# Side-chain swaps in a minibinder against a DUF7673 domain-containing protein

The target is a DUF7673 domain-containing protein from Pseudomonadota.

Target sequence: MNVTPLIAPEVRAAVDRLFDLASSDTGQAGRVANFLLAWHNGADWGGFDLADLFGVDRAIAADMATIFTFLGQYPSGIYPDAFGHGDDIVPILQRWRGYTDE

Starting binder sequence: MDKEVLKRFEKMLKKQKKDAEELETEKQRYEAEEVLEKIELMFEEMAKKGLSKEKLKNALNFFLDFIEASWGKFIDKLRKQ

Modelled complex:
Amino acid sequence: MNVTPLIAPEVRAAVDRLFDLASSDTGQAGRVANFLLAWHNGADWGGFDLADLFGVDRAIAADMATIFTFLGQYPSGIYPDAFGHGDDIVPILQRWRGYTDE
Amino acid sequence: MDKEVLKRFEKMLKKQKKDAEELETEKQRYEAEEVLEKIELMFEEMAKKGLSKEKLKNALNFFLDFIEASWGKFIDKLRKQ
């Protein structure tokens, strides 16, 4: 058996799409970034405004729903670094929260 | 679908619809109702996945935990508008 959980390709694709969107100049990028940063900050889902959930397209909400299908399998938590997005969260923080790169 | 999860979802929606009905203005109520419609949409999208019964139950419970954790702040913010 693998020592690392297998991540379904569908879930990987959804995560990759949301990270691409959060890095884009689209009008929904900030709303998607809020979702990803709330997930990244583990214990702070209250940092995600439900108005942002309403404000994203149906396809984006479906990708969030797909991610939730996987997150529910890990009650101790699983985060973007498990999907290979541990480094690319930094530009999102810089853009949307004003963090400086080290 | 697991009957326990469906009952939990229906119970949550009933409480949240009551919170929305108690909002003072029509604009506030409309905004809360639109969020509730998106929540129903996402629940339905997750239920369509070909997950095993146990995996689907876990996924839906996680989603409902997320919504319940976020609802209070959202509704309180609307009340102050």
């Amino acid at each position: 058996m693998n020592v690392t959980p297998l991540i379904a390709p569908e879930v990987r694709a959804a995560v990759d799409r949301l990270f691409d969107l959060a890095s884009s100049d689209t009008g929904q990028a900030g709303r998607v970034a809020n979702f990803l940063l709330a997930w990244h900050n583990g214990a702070d889902w209250g940092g995600f405004d439900l108005a942002d959930l309403f404000g994203v397209d149906r396809a984006i909400a479906a990708d969030m729903a797909t991610i939730f299908t996987f997150l529910g399998q890990y009650p101790s938590g699983i985060y973007p670094d498990a999907f290979g997005h541990g480094d690319d969260i930094v530009p999102i923080l810089q853009r949307w929260r004003g963090y400086t790169d080290e | 679908m697991d009957k326990e999860v469906l009952k939990r979802f229906e119970k949550m929606l009933k409480k949240q619809k009551k919170d929305a009905e108690e909002l003072e203005t029509e604009k506030q109520r409309y905004e809360a109702e639109e969020v509730l419609e998106k929540i129903e949409l996402m629940f339905e999208e997750m239920a369509k996945k070909g997950l095993s019964k146990e995996k689907l139950k876990n996924a839906l419970n996680f989603f409902l935990d997320f919504i319940e954790a976020s609802w209070g702040k959202f509704i309180d913010k609307l009340r102050k508008q």

Every structure and outcome here reflects a computational model's view of the interface, and none is a laboratory measurement.

## F63V

In the model, F63V renders the binder far less sticky toward the target. F63, on the binder's third helix, rests against target F68, and with valine there the complex has no reliable predicted arrangement. A short, branched side chain probably cannot fill the space the ring leaves. We keep the starting design as the parent sequence.

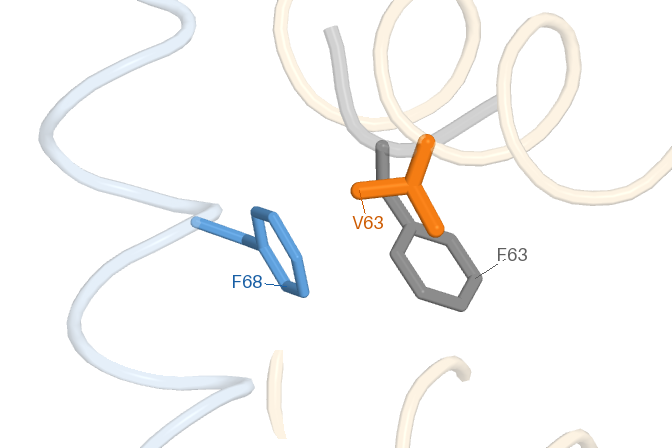
F63V beside target F68, with the old side chain in gray, the new one in orange and the target's residues in blue. These views use one predicted model apiece and draw its polar contacts as dashes; only those that persist from model to model count as bonds in the text.

## K49P and S70P

This variant's predicted affinity for the target decreases. Binder K49, on helix 2, forms a salt bridge with target E10, hydrogen-bonds to T66 and leans on T69; proline holds none of these. Binder P70 still touches target L50, as serine does. A new salt bridge from binder E37 to target R58 evidently does not compensate. Both prolines also land in helices, where they disrupt backbone hydrogen bonding, so either could be responsible. Neither is kept.

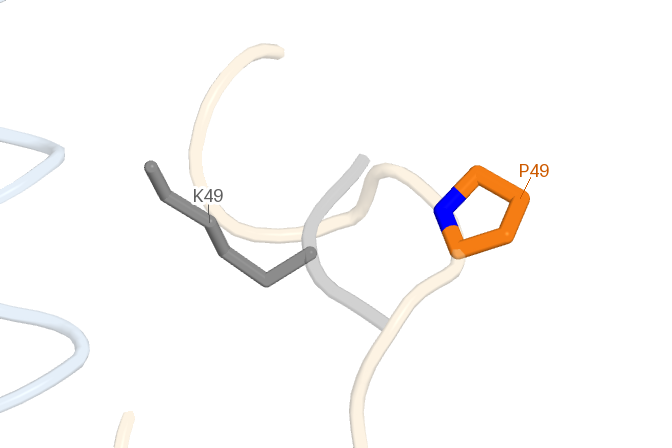
K49P, with the old binder laid onto the new pose and no target residue near enough to draw.

## L51Q

Given L51Q, the binder will likely bind the target no differently. L51, in the binder's loop between helices 2 and 3, only grazes target T69. Glutamine settles against T69 and hydrogen-bonds to target Q73, but the backbone of binder K55 loses its own bond to Q73. That looks like an even trade, and the parent sequence stands.

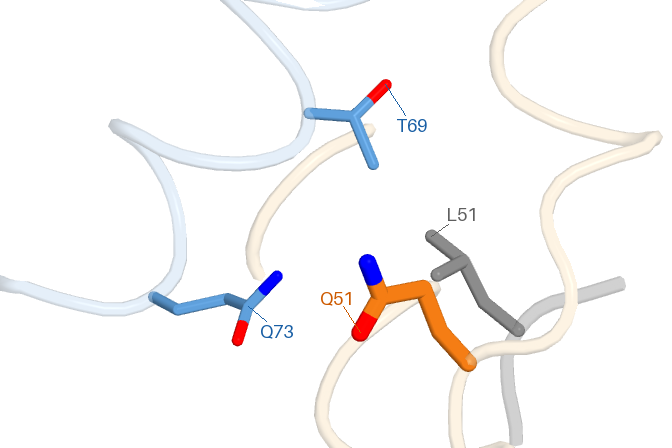
L51Q with target T69 and Q73.

## M42Q, A59P and F63Y

Honestly, this mutant looks like a long step backward in the prediction. In the parent sequence, binder M42 lies among target L53, A61, M64, A65 and F68, while binder A59 meets target T69 and binder F63 meets target F68. The variant has no dependable docking. A polar amide in a greasy patch, a proline in helix 3 and an added hydroxyl are all plausible culprits, and we drop them together.

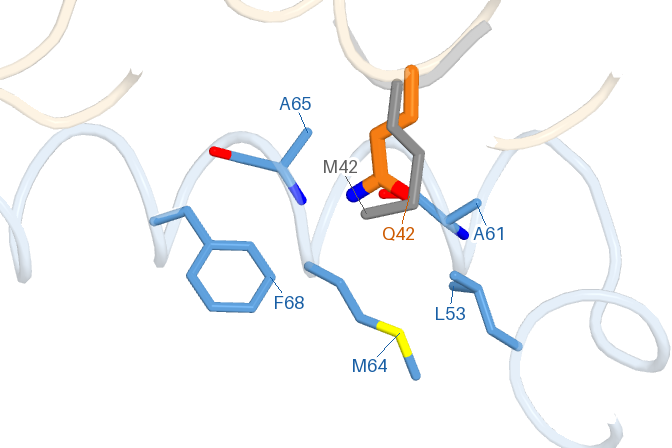
M42Q among target L53, A61, M64, A65 and F68, with the variant laid onto the earlier design's pose.

## M42L and F63L

As modelled, these swaps leave the binder much less sticky. Both original side chains touch target F68, and with leucines in their place the model cannot position the binder with confidence. Leucine is still hydrophobic, so I suspect shape matters: it has neither methionine's reach nor phenylalanine's flat face. The pair is discarded.

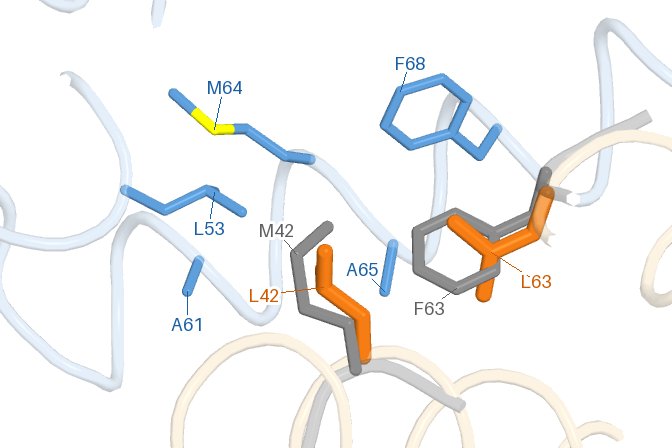
M42L and F63L with target L53, A61, M64, A65 and F68.

## F62L, F63R and F66L

Computed affinity falls sharply for this variant. All three binder phenylalanines gather on target F68, with F62 also covering target L71 and G72, and F66 reaching target W45, F48 and L50. No trustworthy pose survives the swaps. Stripping out the rings and adding a charge probably dismantles a hydrophobic core, though we cannot apportion the damage. The parent sequence stays.

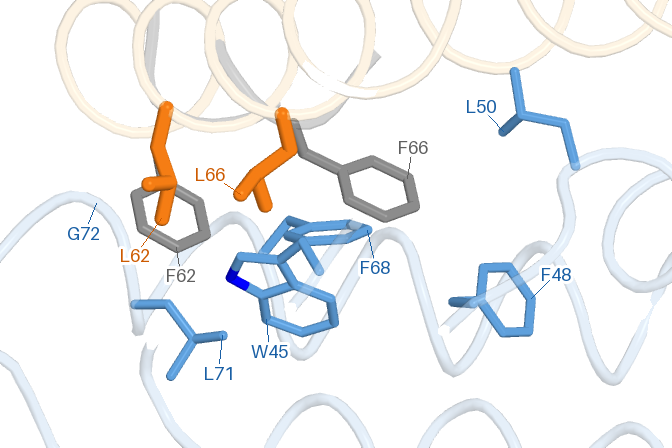
F66L and F62L with target W45, F48, L50, F68, L71 and G72, the variant laid onto the earlier design's pose.

## E37K and K77R

With E37K and K77R, the binder is predicted to bind the target better. Binder position 37 has no stable target contact before or after, and R77 keeps the salt bridge that lysine makes with target D49. Elsewhere, binder F62 picks up target W45 and binder W71 picks up target L50. Arginine's broad charged group suits a carboxylate, but the contacts do not show which swap helps. Both enter the parent sequence.

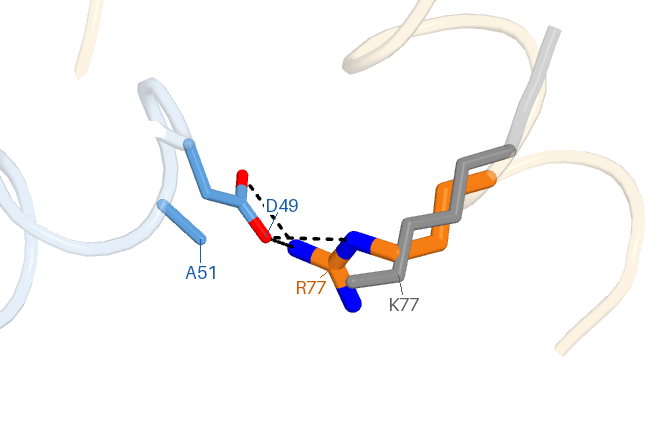
K77R with target D49 and A51.

## M46V

The M46V mutant looks like a major setback in the model. M46, on binder helix 2, spans target A65, F68 and T69, whereas valine reaches only A65. Binder F62 and F66 also come off target W45, and binder K55 loses its bond to target Q73. A short, β-branched residue, poorly suited to a helix, may unsettle the surrounding packing. Methionine stays.

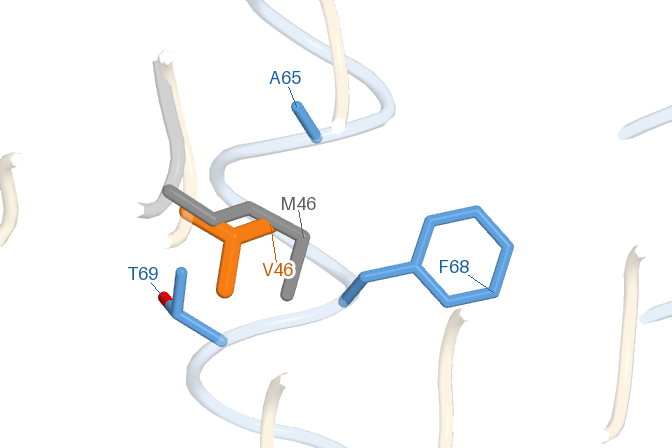
M46V with target A65, F68 and T69.

## L41F

L41F renders the binder stickier in the prediction. On binder helix 2, leucine lies against target R58 and A61, and phenylalanine extends that coverage to A62. Binder N58 also gains a hydrogen bond to target Q73, and binder A69 meets target W45. Small alanines and the flank of an arginine plausibly make a good shelf for a ring. F41 joins the parent sequence.

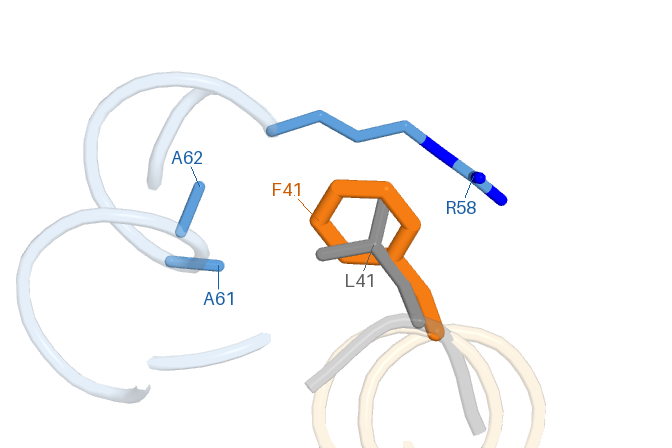
L41F against target R58, A61 and A62.

## M46Q

The M46Q variant's expected affinity is maintained. Glutamine gives up methionine's contact with target F68 but holds A65 and T69. Set beside the valine result, this suggests that length and an unbranched stem matter more here than being hydrophobic. With no gain, we keep M46.

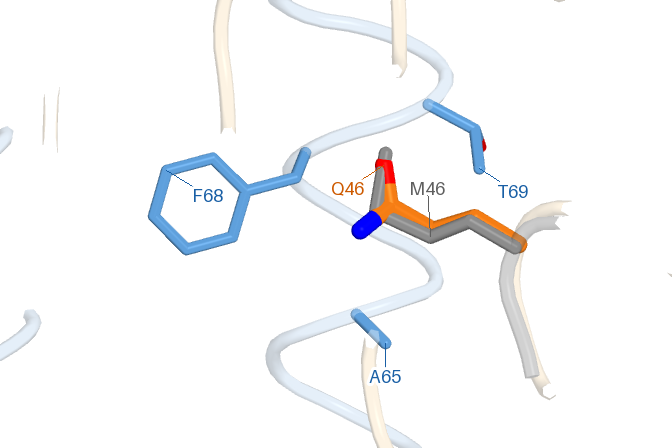
M46Q with target A65, F68 and T69.

## W71E

A binder carrying W71E will likely bind about as well as before. The tryptophan, on helix 3, touches target L50, while glutamate finds no lasting partner. Binder F62 and F66 lose target W45, but binder V35 and I39 gain target L53. W71 seems peripheral, and the shifts in packing may offset each other. The swap is not adopted.

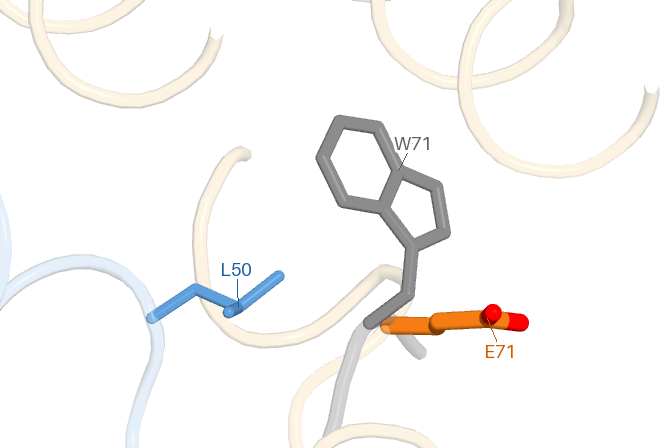
W71E near target L50.

## M46Q and F62L

Frankly, this mutant's prediction is a big step backward. Binder F62 touches target W45, F68, L71 and G72, but leucine retains only L71 and G72, and binder Q46 now holds only target A65. Since M46Q alone is neutral in this same parent sequence, the loss points to F62L, at least alongside Q46. Both positions lose target F68, perhaps leaving it poorly covered. We keep neither swap.

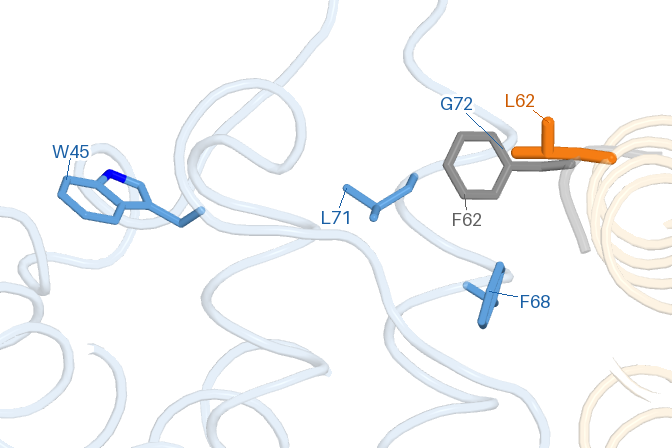
F62L with target W45, F68, L71 and G72.

## F66L, I67V and S70W

In the calculation, these swaps make the binder far less sticky. Along helix 3 of the parent sequence, F66 nestles among target W45, F48, L50 and F68, I67 skims target L50, and S70 touches L50 while hydrogen-bonding to the target's W45 backbone. The variant finds no convincing placement. Shrinking F66 could leave a cavity and tryptophan could crowd the serine's site, but neither effect is isolated. All are set aside.

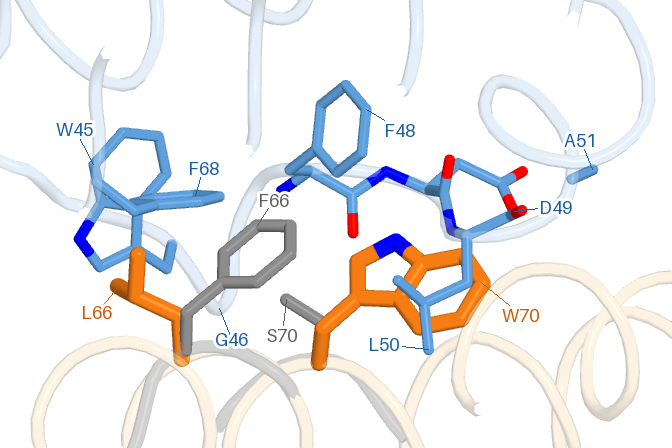
S70W and F66L with target W45, G46, F48, D49, L50, A51 and F68, the variant laid onto the earlier design's pose.

## E34Q and R77Q

Modelled affinity holds steady in this variant. Binder Q34 lies against target F54 just as glutamate does, so that contact seems indifferent to charge. Binder Q77 gives up the salt bridge and merely brushes target D49. The bridge appears dispensable here, perhaps because water competes for such charges. The parent sequence is unchanged.

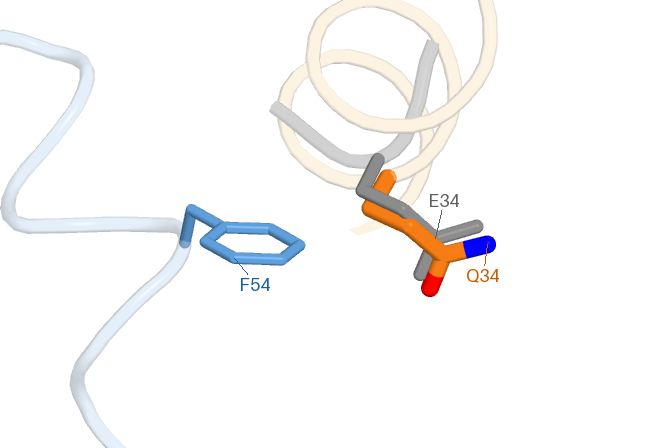
E34Q against target F54.

## A69S

Given A69S, the binder is expected to bind no differently. The alanine's methyl group, on helix 3, touches target W45, while the more polar serine makes no consistent contact. That small patch apparently contributes little, and alanine stays.

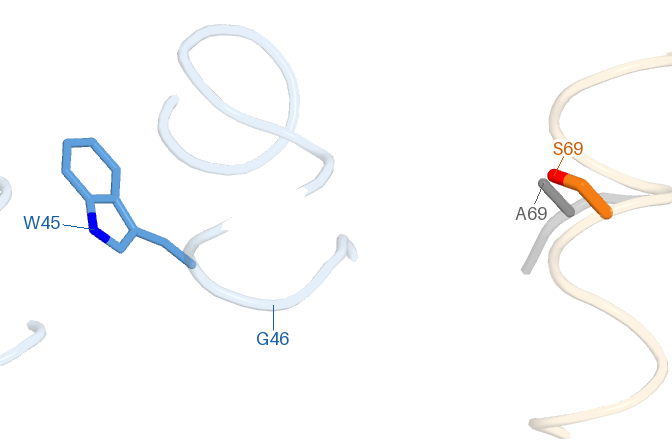
A69S near target W45 and G46.

## M42L

The M42L mutant looks like a step backward in the model. Leucine keeps target L53, A61 and A65 but loses M64 and F68, and binder V35 slips off target F54. Methionine's longer, flexible chain probably reaches further into this patch, so we retain it. The loss is milder than for M42L with F63L, hinting that F63L adds damage, although the parent sequences differ.

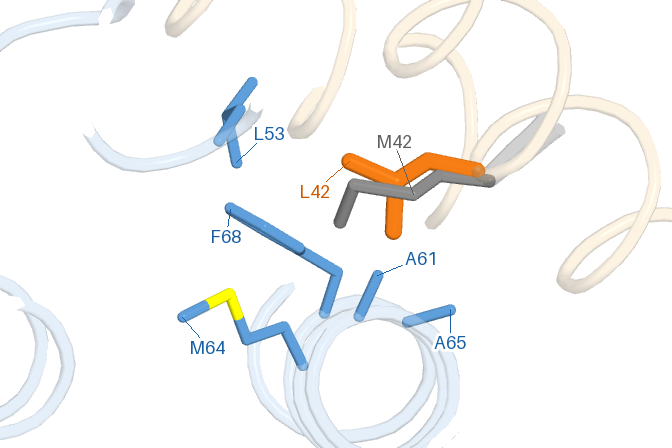
M42L among target L53, A61, M64, A65 and F68.

## K38M and E45D

These swaps leave the binder no more or less sticky in the prediction. Binder K38 hydrogen-bonds to the backbone of target L53 and V56; methionine cannot, but preserves the packing against target L53, R58 and A61. Binder position 45 only skims target A62 and A65 with either acid. Much of lysine's value may therefore lie in its hydrocarbon stem. Neither swap carries forward.

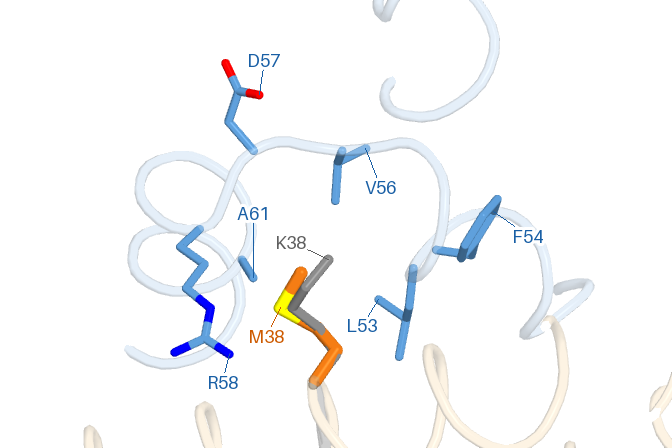
K38M with target L53, F54, V56, D57, R58 and A61.

## E21K, E31M and F62Y

This variant's predicted affinity increases. Binder Y62 keeps the ring's contacts with target W45, F68, L71 and G72 and adds a hydrogen bond to W45. Binder M31 lies on target F54, which glutamate only grazes. Position 21, on binder helix 1, has no persistent target contact either way. The new bond and the greasier contact are both reasonable explanations, but neither is tested alone. All three swaps enter the parent sequence.

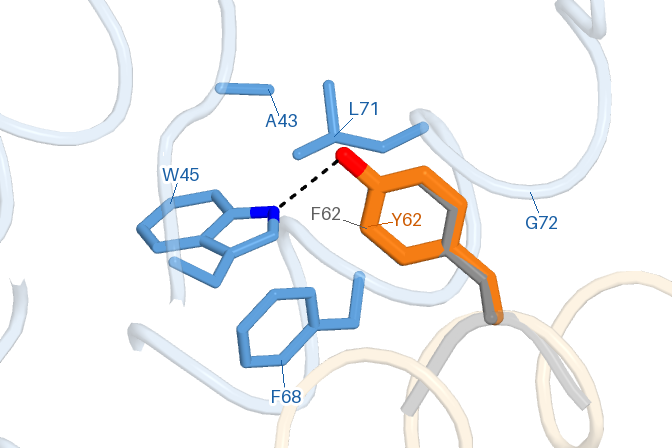
F62Y with target A43, W45, F68, L71 and G72.

## K37E

With K37E, the binder will likely bind much as it does already. Lysine scarcely reaches target R58, whereas the restored glutamate forms a salt bridge with it. The cost of stripping water from both charges may cancel the attraction. We keep K37.

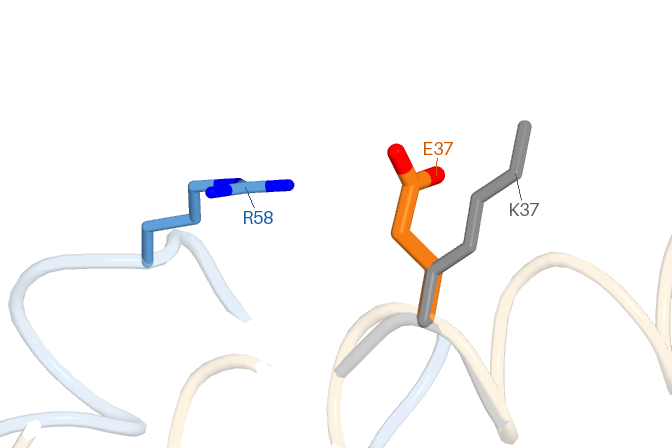
K37E beside target R58.

## The final design

The best design carries E21K, E31M, E37K, L41F, F62Y and K77R. It is predicted to bind far better than the start, with a confidently modelled interface.

Final binder sequence: MDKEVLKRFEKMLKKQKKDAKELETEKQRYMAEEVLKKIEFMFEEMAKKGLSKEKLKNALNYFLDFIEASWGKFIDRLRKQ

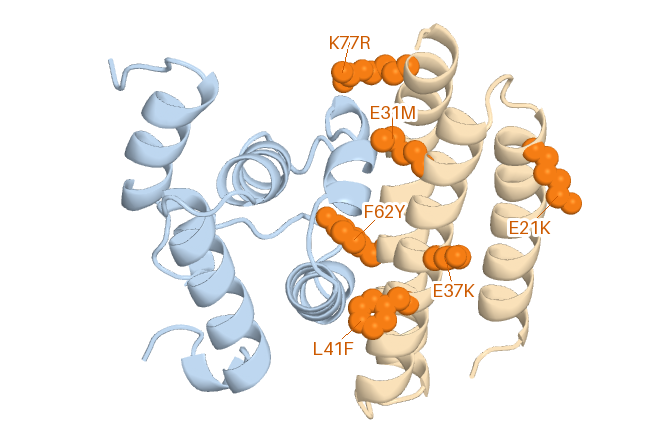
The whole final complex, with the target in pale blue, the binder in pale orange and the side chains that differ from the start as orange spheres.

## What this target wants

The predictions favor a hydrophobic face on binder helices 2 and 3, centered on target F68 and extending to W45 and L50. On the binder, that means phenylalanine at 63, an aromatic ring at 62 and probably phenylalanine at 66, although 66 is never changed alone. Tyrosine suits 62, where it can also hydrogen-bond to target W45.

Along binder helix 2, the favored choices are methionine at 42, a long side chain such as methionine or glutamine at 46, and phenylalanine at 41 over target R58, A61 and A62. Methionine at 31, against target F54, is part of an improved combination.

Binder positions 34, 37, 38, 45, 51, 69, 71 and 77 tolerate the alternatives tried, and adding or removing a salt bridge among them changes predicted binding little. The models argue against shrinking the central rings, putting shorter branched residues at 42 or 46, and, less directly, placing prolines in the contacting helices.